# Side-chain replacements in a nanobody against ClpS

The target is the Clp protease adaptor ClpS from Planctomycetia.

Target sequence: MSTRPPFRRSTNRLNRFGGRPTSSLGRSAPRYKVILHRAHDKDLPFVVRTLRRLTHFADAEATFRMWDAYHNGRTLVLVTHLERAELYVEQFGEHGLAASVEPA

Starting nanobody, numbered sequentially along the chain: QVQLQESGGGLVQAGGSLRLSCAASGFTVSNYYMGWYRQAPGKEREFVAWIFHGGSTVYADSVKGRFTISRDNAKNTVYLQMNSLKPEDTAVYYCARLPRISVLYADYWGQGTQVTVSS

Folding the sequences together gives this model.
């Protein structure tokens, strides 16, 4: 029986009270990184096809991201607002690929 | 407080069926990704099935076509219907909640329910 894993969120609470010190340093809308993780159970062309389908990247960019994830364990796919970043996690997951969201 | 409580495990003959339940409290299951995982003796815990916020489902290749994950939002409960069970399905089955920001790991686990498939 394994113990419950600890959990940690990389999300920021950019909050309804726009008074965070970090917000005073920048007035941009909250930005979040979408990170795609290496897929141990998918062939590499599948990862490229999925990236192209979901992001509309050109073949060269999708191929670079696939290799980046393969060699480094993770790749930055894009930066966007929270709701769209969460949608990417779901869409990648529907294709059997693991993604995560981190503050930019 | 978040709790996940599995039930429905037991001993079943090969070829049989079981339905596992995961009653959730402290959150609404339809707002999260939910999953079933299993751990056989001496093995690492492995993915079995996910159900996403929008209702889409994903299965491990070893169970595809035999297992079905579903949920009942009125009962705040997630199910795993297991058909055509094989001895290699013998494991402790865990319900898990996954945050919408990642499927890499669960943020809450149930205590597990034992499934034993005899030949």
């Amino acid at each position: 029986m394994s113990t419950r894993p600890p959990f940690r969120r990389s999300t920021n609470r950019l909050n309804r009270f726009g008074g965070r010190p970090t917000s005073s340093l920048g007035r941009s809308a909250p930005r979040y990184k979408v990170i795609l993780h290496r897929a141990h159970d998918k062939d590499l062309p599948f990862v490229v096809r999925t990236l192209r389908r979901l992001t509309h990247f050109a073949d060269a960019e999708a191929t670079f991201r696939m290799w980046d994830a393969y060699h480094n364990g993770r790749t930055l796919v894009l930066v966007t607002h929270l709701e769209r970043a969460e949608l990417y996690v779901e869409q990648f997951g529907e294709h059997g690929l693991a993604a995560s969201v981190e503050p930019a | 407080q978040v709790q996940l409580q599995e039930s429905g495990g037991g001993l079943v003959q090969a070829g049989g069926s079981l339905r596992l339940s995961c009653a959730a409290s402290g959150f609404t299951v339809s707002n999260y990704y939910m999953g079933w995982y299993r751990q056989a003796p001496g093995k690492e815990r492995e993915f079995v099935a996910w159900i996403f916020h929008g209702g889409s489902t994903v299965y491990a290749d070893s169970v595809k076509g035999r297992f079905t994950i579903s949920r009942d939002n009125a009962k705040n409960t997630v199910y795993l219907q297991m058909n055509s069970l094989k001895p290699e399905d013998t494991a402790v089955y865990y319900c898990a909640r996954l945050p919408r920001i990642s499927v890499l790991y669960a943020d809450y686990w149930g205590q597990g329910t034992q499934v034993t498939v005899s030949s």

All structures and outcomes here are computed, so each statement about binding is a prediction rather than a measurement.

## Step 1: Threonine in place of Leu104

The binder's Leu104, in the CDR3 loop, rests against target His37 and Ala98. What happens with a smaller, polar threonine there?

Result: The variant ranks lower than the start, which remains the running best. It has no reliable modelled pose, but the loss of nonpolar packing is a plausible cause.

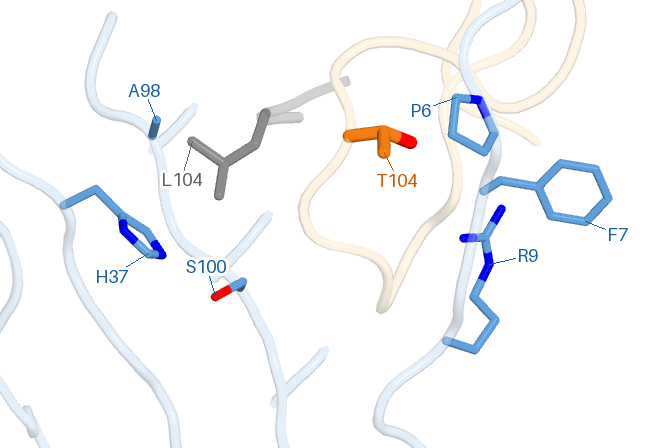
Threonine (orange) in place of Leu104 (gray), laid onto the earlier pose near target His37 and Ala98 (blue). Throughout, dashed lines are the polar contacts of just the one model drawn; the discussion ignores those that don't recur across predictions.

## Step 2: Leucine in place of Val58, arginine in place of Pro99

Val58 in CDR2 touches target Glu94, while Pro99 in CDR3 only grazes target Arg9. How do the longer leucine and arginine fare?

Result: Together they are predicted to weaken binding. The binder's placement is uncertain, so contacts cannot show which replacement is responsible.

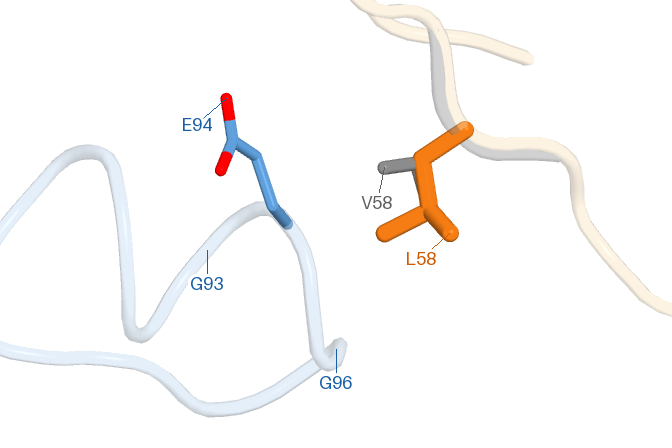
Leucine in place of Val58, overlaid on the earlier pose beside target Glu94.

## Step 3: Arginine in place of Phe52, tryptophan in place of Ile101

Phe52 in CDR2 lies across target Glu90, Gly93 and Glu94. Ile101 in CDR3 touches target Arg9 and Val101, sharing a backbone hydrogen bond with the latter. What do added charge and bulk do here?

Result: This pair ranks lower, and no dependable pose emerges. Losing the phenyl ring or crowding CDR3 could each contribute.

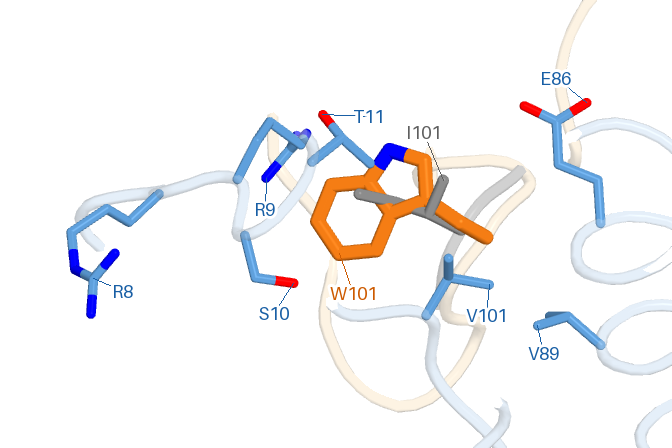
Tryptophan in place of Ile101, laid onto the earlier pose near target Arg9 and Val101.

## Step 4: Glutamate in place of both Phe52 and Pro99

The binder's Phe52 covers the target helix around Gly93, and its Pro99 brushes target Arg9. What follows when both become acidic?

Result: Predicted binding weakens, and the new contacts are unresolved. Repulsion from target Glu90 and Glu94 may compound the loss of the ring.

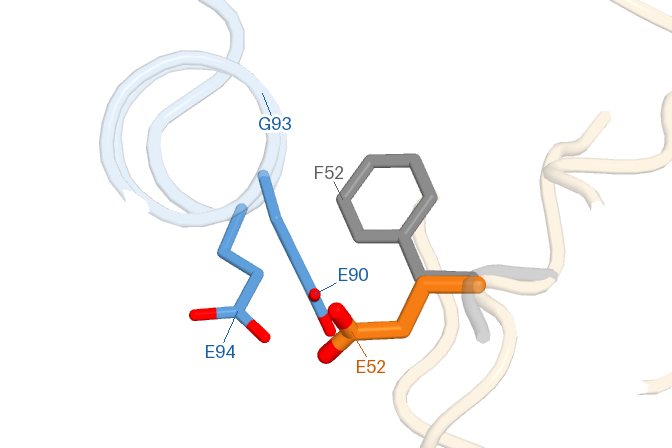
Glutamate in place of Phe52, overlaid on the earlier pose with target Glu90, Gly93 and Glu94.

## Step 5: Serine in place of Phe52

This step changes only the binder's Phe52, which contacts target Glu90, Gly93 and Glu94. How does a small, neutral serine compare?

Result: Serine ranks lower, with no clear placement on the target. Since it adds no charge, the ring itself probably matters. Target Gly93 has no side chain, leaving a shallow spot that a flat ring can cover.

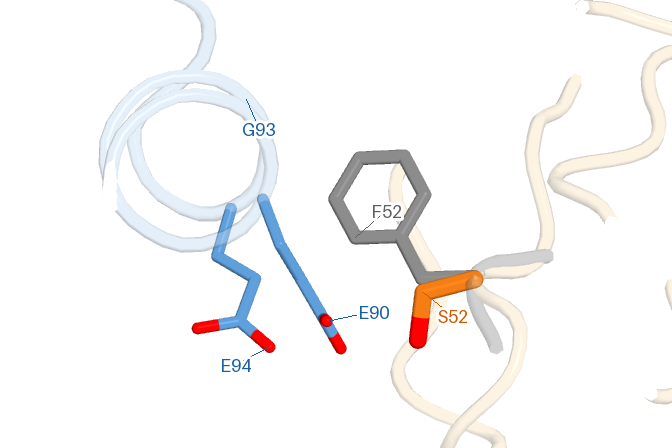
Serine in place of Phe52, laid onto the earlier pose by target Glu90, Gly93 and Glu94.

## Step 6: Glutamine in place of Phe52, phenylalanine in place of Val103

The binder's Phe52 sits over target Gly93, and Val103 in CDR3 meets target Ala98. What if the first position loses a ring and the second gains one?

Result: The combination is predicted to weaken binding. No trustworthy pose shows why, and removing Phe52 may suffice, so phenylalanine at 103 cannot be judged separately.

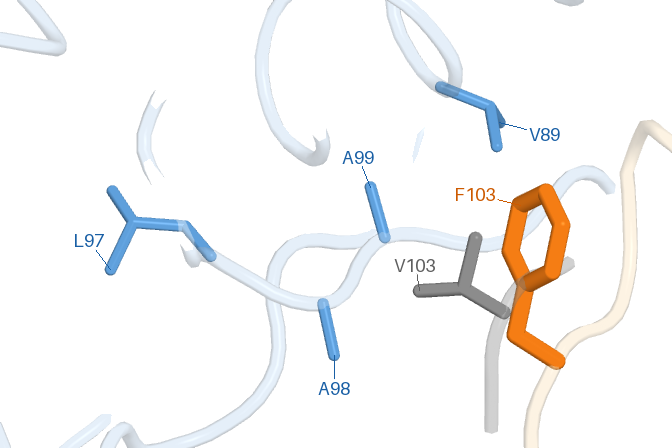
Phenylalanine in place of Val103, overlaid on the earlier pose near target Leu97, Ala98 and Ala99.

## Step 7: Serine in place of Pro99, phenylalanine in place of Leu104

In CDR3, Pro99 scarcely reaches target Arg9, while Leu104 contacts target His37 and Ala98. How do a freer backbone and a larger side chain perform?

Result: The design ranks lower and cannot be placed reliably. A looser loop or an ill-fitting ring might be responsible.

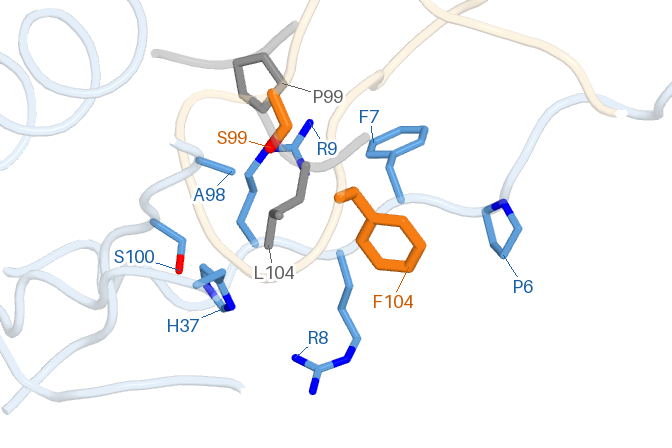
Serine in place of Pro99 and phenylalanine in place of Leu104, laid onto the earlier pose near target Arg9, His37 and Ala98.

## Step 8: Asparagine in place of Tyr33, proline in place of Val103

Tyr33 in CDR1 leans on target Glu90 and hydrogen-bonds to the backbone of target Glu86. The binder's Val103 touches target Ala98. What do asparagine and proline bring?

Result: Binding is predicted to weaken, so the start is still the running best. The pose is uncertain, though asparagine may forfeit ring packing and proline may distort CDR3.

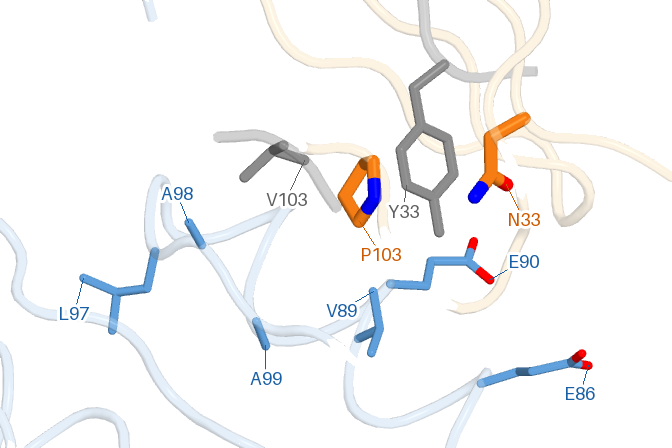
Asparagine in place of Tyr33 and proline in place of Val103, with target Glu86, Glu90 and Ala98.

## Step 9: Tyrosine in place of Val58, isoleucine in place of Val103

These binder valines touch target Glu94 and Ala98, respectively. What happens when both side chains grow?

Result: The variant ranks far higher and becomes the running best, carrying both replacements forward. The pose shifts: Tyr58 hydrogen-bonds to target Lys42 and lies against target His95 and Gly96. Ile103 stays on target Ala98, and the binder's Tyr33 gains contact with target Val89. Tyrosine's reach and hydroxyl offer a likely explanation, although either replacement may contribute.

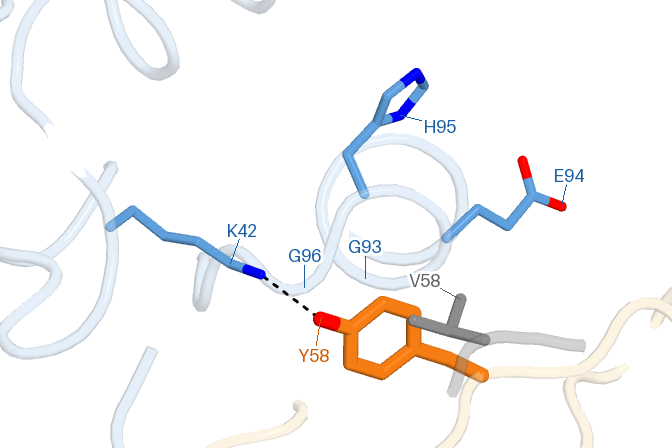
Tyrosine in place of Val58, with target Lys42, His95 and Gly96.

## Step 10: Arginine in place of Gly54

Gly54 in CDR2 hydrogen-bonds through its backbone to target Glu90. What does a long, positive side chain do here?

Result: Arginine is predicted to strengthen binding and joins the running best. It keeps the backbone bond, packs against target Leu87 and Glu90, and forms salt bridges with target Glu90 and Glu94. The backbone of binder His53 also gains a hydrogen bond to target Glu90. Positive charge probably suits this acidic helix face.

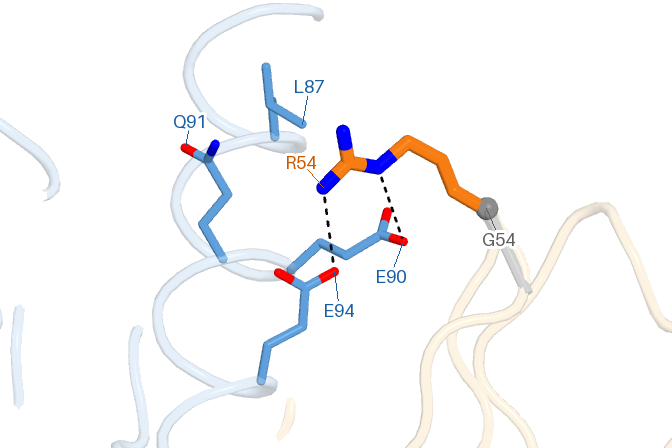
Arginine in place of Gly54, with target Leu87, Glu90 and Glu94.

## Step 11: Threonine in place of Ile101

The binder's Ile101 packs against target Val101, and their backbones share a hydrogen bond. How does a smaller, polar branched residue compare?

Result: The ranking is essentially unchanged, and the running best keeps isoleucine. Thr101 preserves both contacts and also touches target Glu86, while binder His53 loses its bond to target Glu90. Backbone pairing may matter more here than a fully nonpolar side chain.

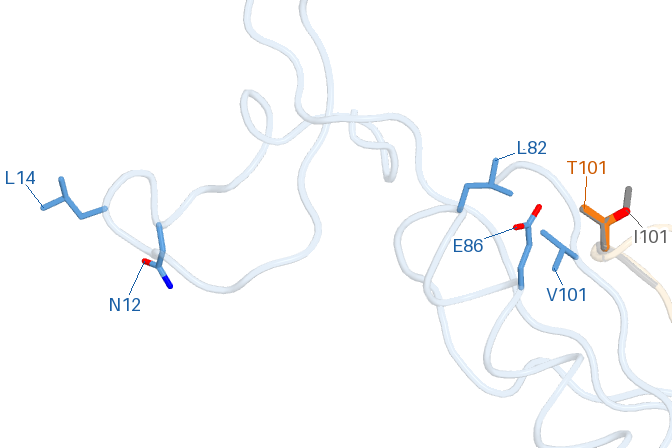
Threonine in place of Ile101, with target Glu86 and Val101.

## Step 12: Serine in place of both Tyr33 and Arg54

The binder's Tyr33 touches target Val89 and Glu90 and hydrogen-bonds to the backbones of target Glu86 and Glu90. Its Arg54 bridges target Glu90 and Glu94. What is the effect of two serines?

Result: They rank lower than the running best. Ser33 makes no lasting contact, while Ser54 hydrogen-bonds to target Glu90 but cannot form salt bridges. Lost ring packing and lost charge pairing may both count.

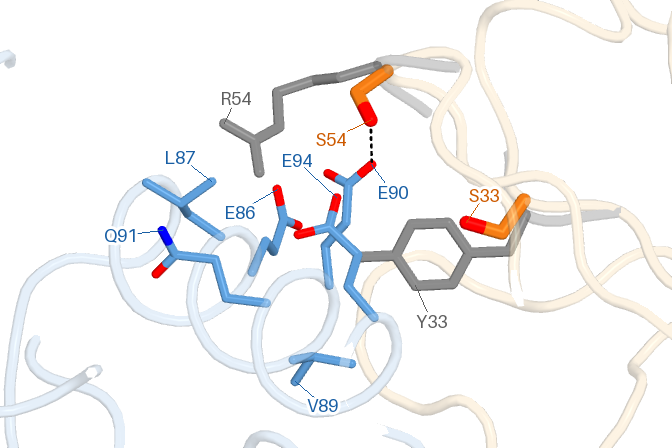
Serine in place of both Tyr33 and Arg54, with target Glu86, Val89, Glu90 and Glu94.

## Step 13: Asparagine in place of Gly55, histidine in place of Tyr58

In CDR2, Gly55 just skims target Glu90, and Tyr58 reaches target Lys42, His95 and Gly96. How do an added amide and a smaller ring fare?

Result: The pair is predicted to weaken binding and is dropped. Asn55 finds no steady partner. His58 touches target Glu94 and Gly96 and hydrogen-bonds to the former's backbone. The link to target Lys42 disappears, as does binder Tyr33's bond to the backbone of target Glu90. Histidine's shorter reach may be the cause, or the loop may need glycine's flexibility.

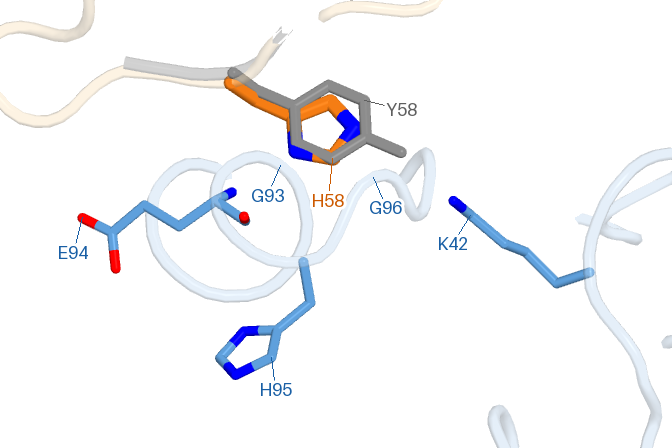
Histidine in place of Tyr58, with target Lys42, Glu94 and Gly96.

## Step 14: Valine in place of Tyr58, leucine in place of Arg100

The binder's Tyr58 hydrogen-bonds to target Lys42, and Arg100 in CDR3 forms a salt bridge with target Glu86. What if both become shorter and nonpolar?

Result: This design ranks far lower. Val58 touches only target Glu94, and Leu100 rests on target Glu86 without pairing charges. Binder His53 also loses its bond to target Glu90. The missing polar links probably matter, though their shares cannot be separated.

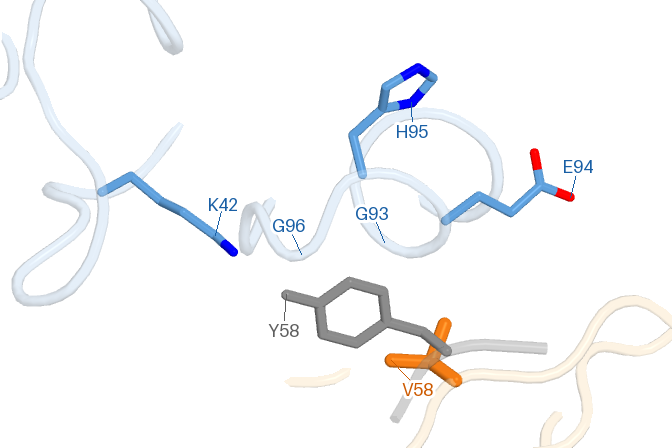
Valine in place of Tyr58, with target Lys42, Glu94 and His95.

## Step 15: Proline in place of Ile101, aspartate in place of Ser102

The binder's Ile101 pairs backbones with target Val101, while its Ser102 touches target Ser100. How do proline and aspartate suit this strand?

Result: Predicted binding weakens sharply, and neither replacement is kept. There is no credible pose to inspect. Proline lacks an amide hydrogen and may disrupt the pairing, but aspartate's charge could also interfere.

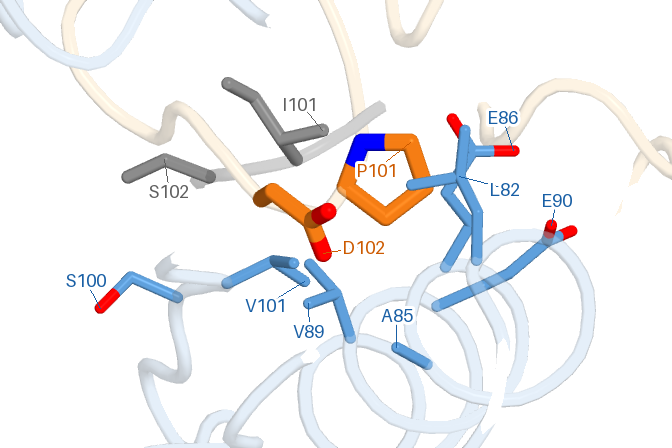
Proline in place of Ile101 and aspartate in place of Ser102, overlaid on the earlier pose near target Ser100 and Val101.

## Step 16: Phenylalanine in place of Tyr33, asparagine in place of Ser56

The binder's Tyr33 contacts target Val89 and Glu90 and hydrogen-bonds to the helix backbone. Ser56 in CDR2 touches and hydrogen-bonds to target Glu94. What comes of removing one hydroxyl and exchanging the other for an amide?

Result: The design ranks higher, and both replacements enter the running best. Phe33 still lies on target Glu90 without the hydrogen bonds, and Asn56 keeps serine's contacts with target Glu94. The hydroxyl at 33 appears dispensable, but the contacts do not explain the gain or assign it to either replacement.

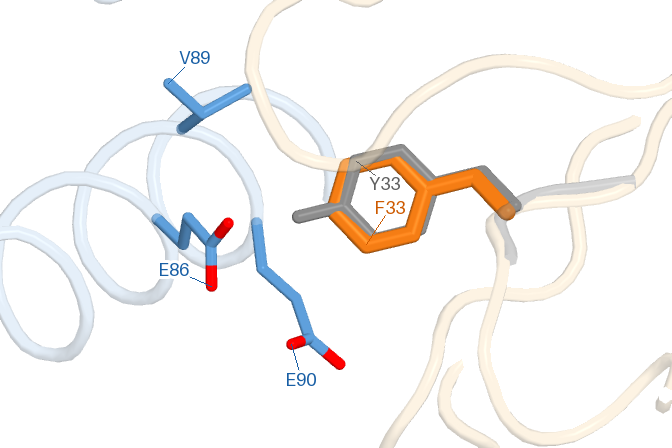
Phenylalanine in place of Tyr33, with target Glu86, Val89 and Glu90.

## Step 17: Asparagine in place of His53, valine in place of Leu104

His53 in CDR2 bonds through its backbone to target Glu90, and binder Leu104 spans target His37 and Ala98. How do two smaller residues compare?

Result: The variant ranks lower and is set aside. Asn53 keeps the backbone bond, but Val104 reaches only target His37. Elsewhere, binder Trp50 and Ile101 gain contact with target Gly93 and Glu86, respectively, and binder Ile103 pairs backbones with target Ala99. Reduced packing at 104 may outweigh these additions, consistent with step 1, although Asn53 could contribute.

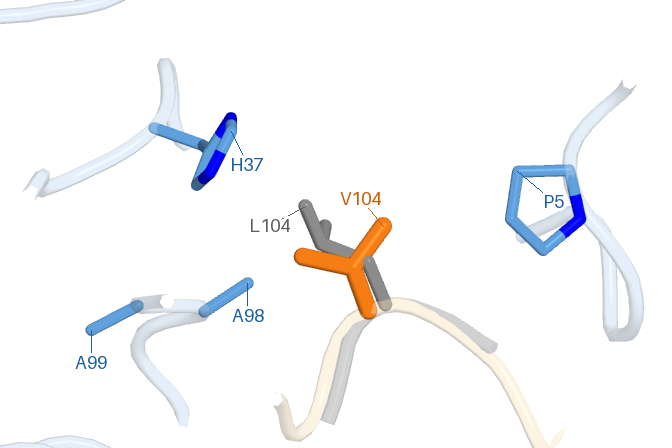
Valine in place of Leu104, with the old binder laid onto the new pose near target His37 and Ala98.

## The overall best design

The design from step 16 is the overall best and ranks far higher than the start, from which it differs by Phe33, Arg54, Asn56, Tyr58 and Ile103. Its interface is modelled with confidence.

Final sequence: QVQLQESGGGLVQAGGSLRLSCAASGFTVSNYFMGWYRQAPGKEREFVAWIFHRGNTYYADSVKGRFTISRDNAKNTVYLQMNSLKPEDTAVYYCARLPRISILYADYWGQGTQVTVSS

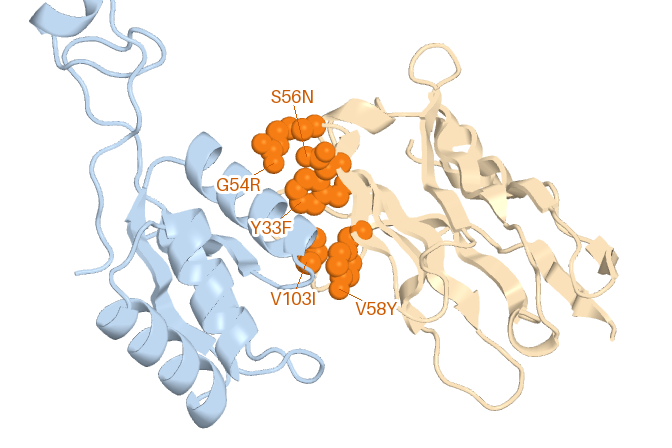
The whole final complex, with the target pale blue, the binder pale orange and side chains that differ from the start as orange spheres.

## What this target wants from a binder

Along the target's acidic helix, the predictions favor positive charges and aromatic rings. Binder Arg54 pairs with target Glu90 and Glu94, and binder Arg100 with target Glu86. Rings at binder positions 33 and 52 cover the helix, while a polar residue at 56 hydrogen-bonds to target Glu94. At the helix end, binder Tyr58 has the length to reach target Lys42.

In CDR3, they favor a residue at 101 that preserves backbone pairing, with isoleucine and threonine about equal. Beside it, Ser102 meets target Ser100, while nonpolar Ile103 and Leu104 cover the patch at target Ala98 and His37.

Single replacements argue against small polar residues at binder positions 52 and 104. Paired replacements, with less certainty, argue against proline at 101 or 103, losing the ring at 33, shortening Tyr58 and neutralizing Arg100.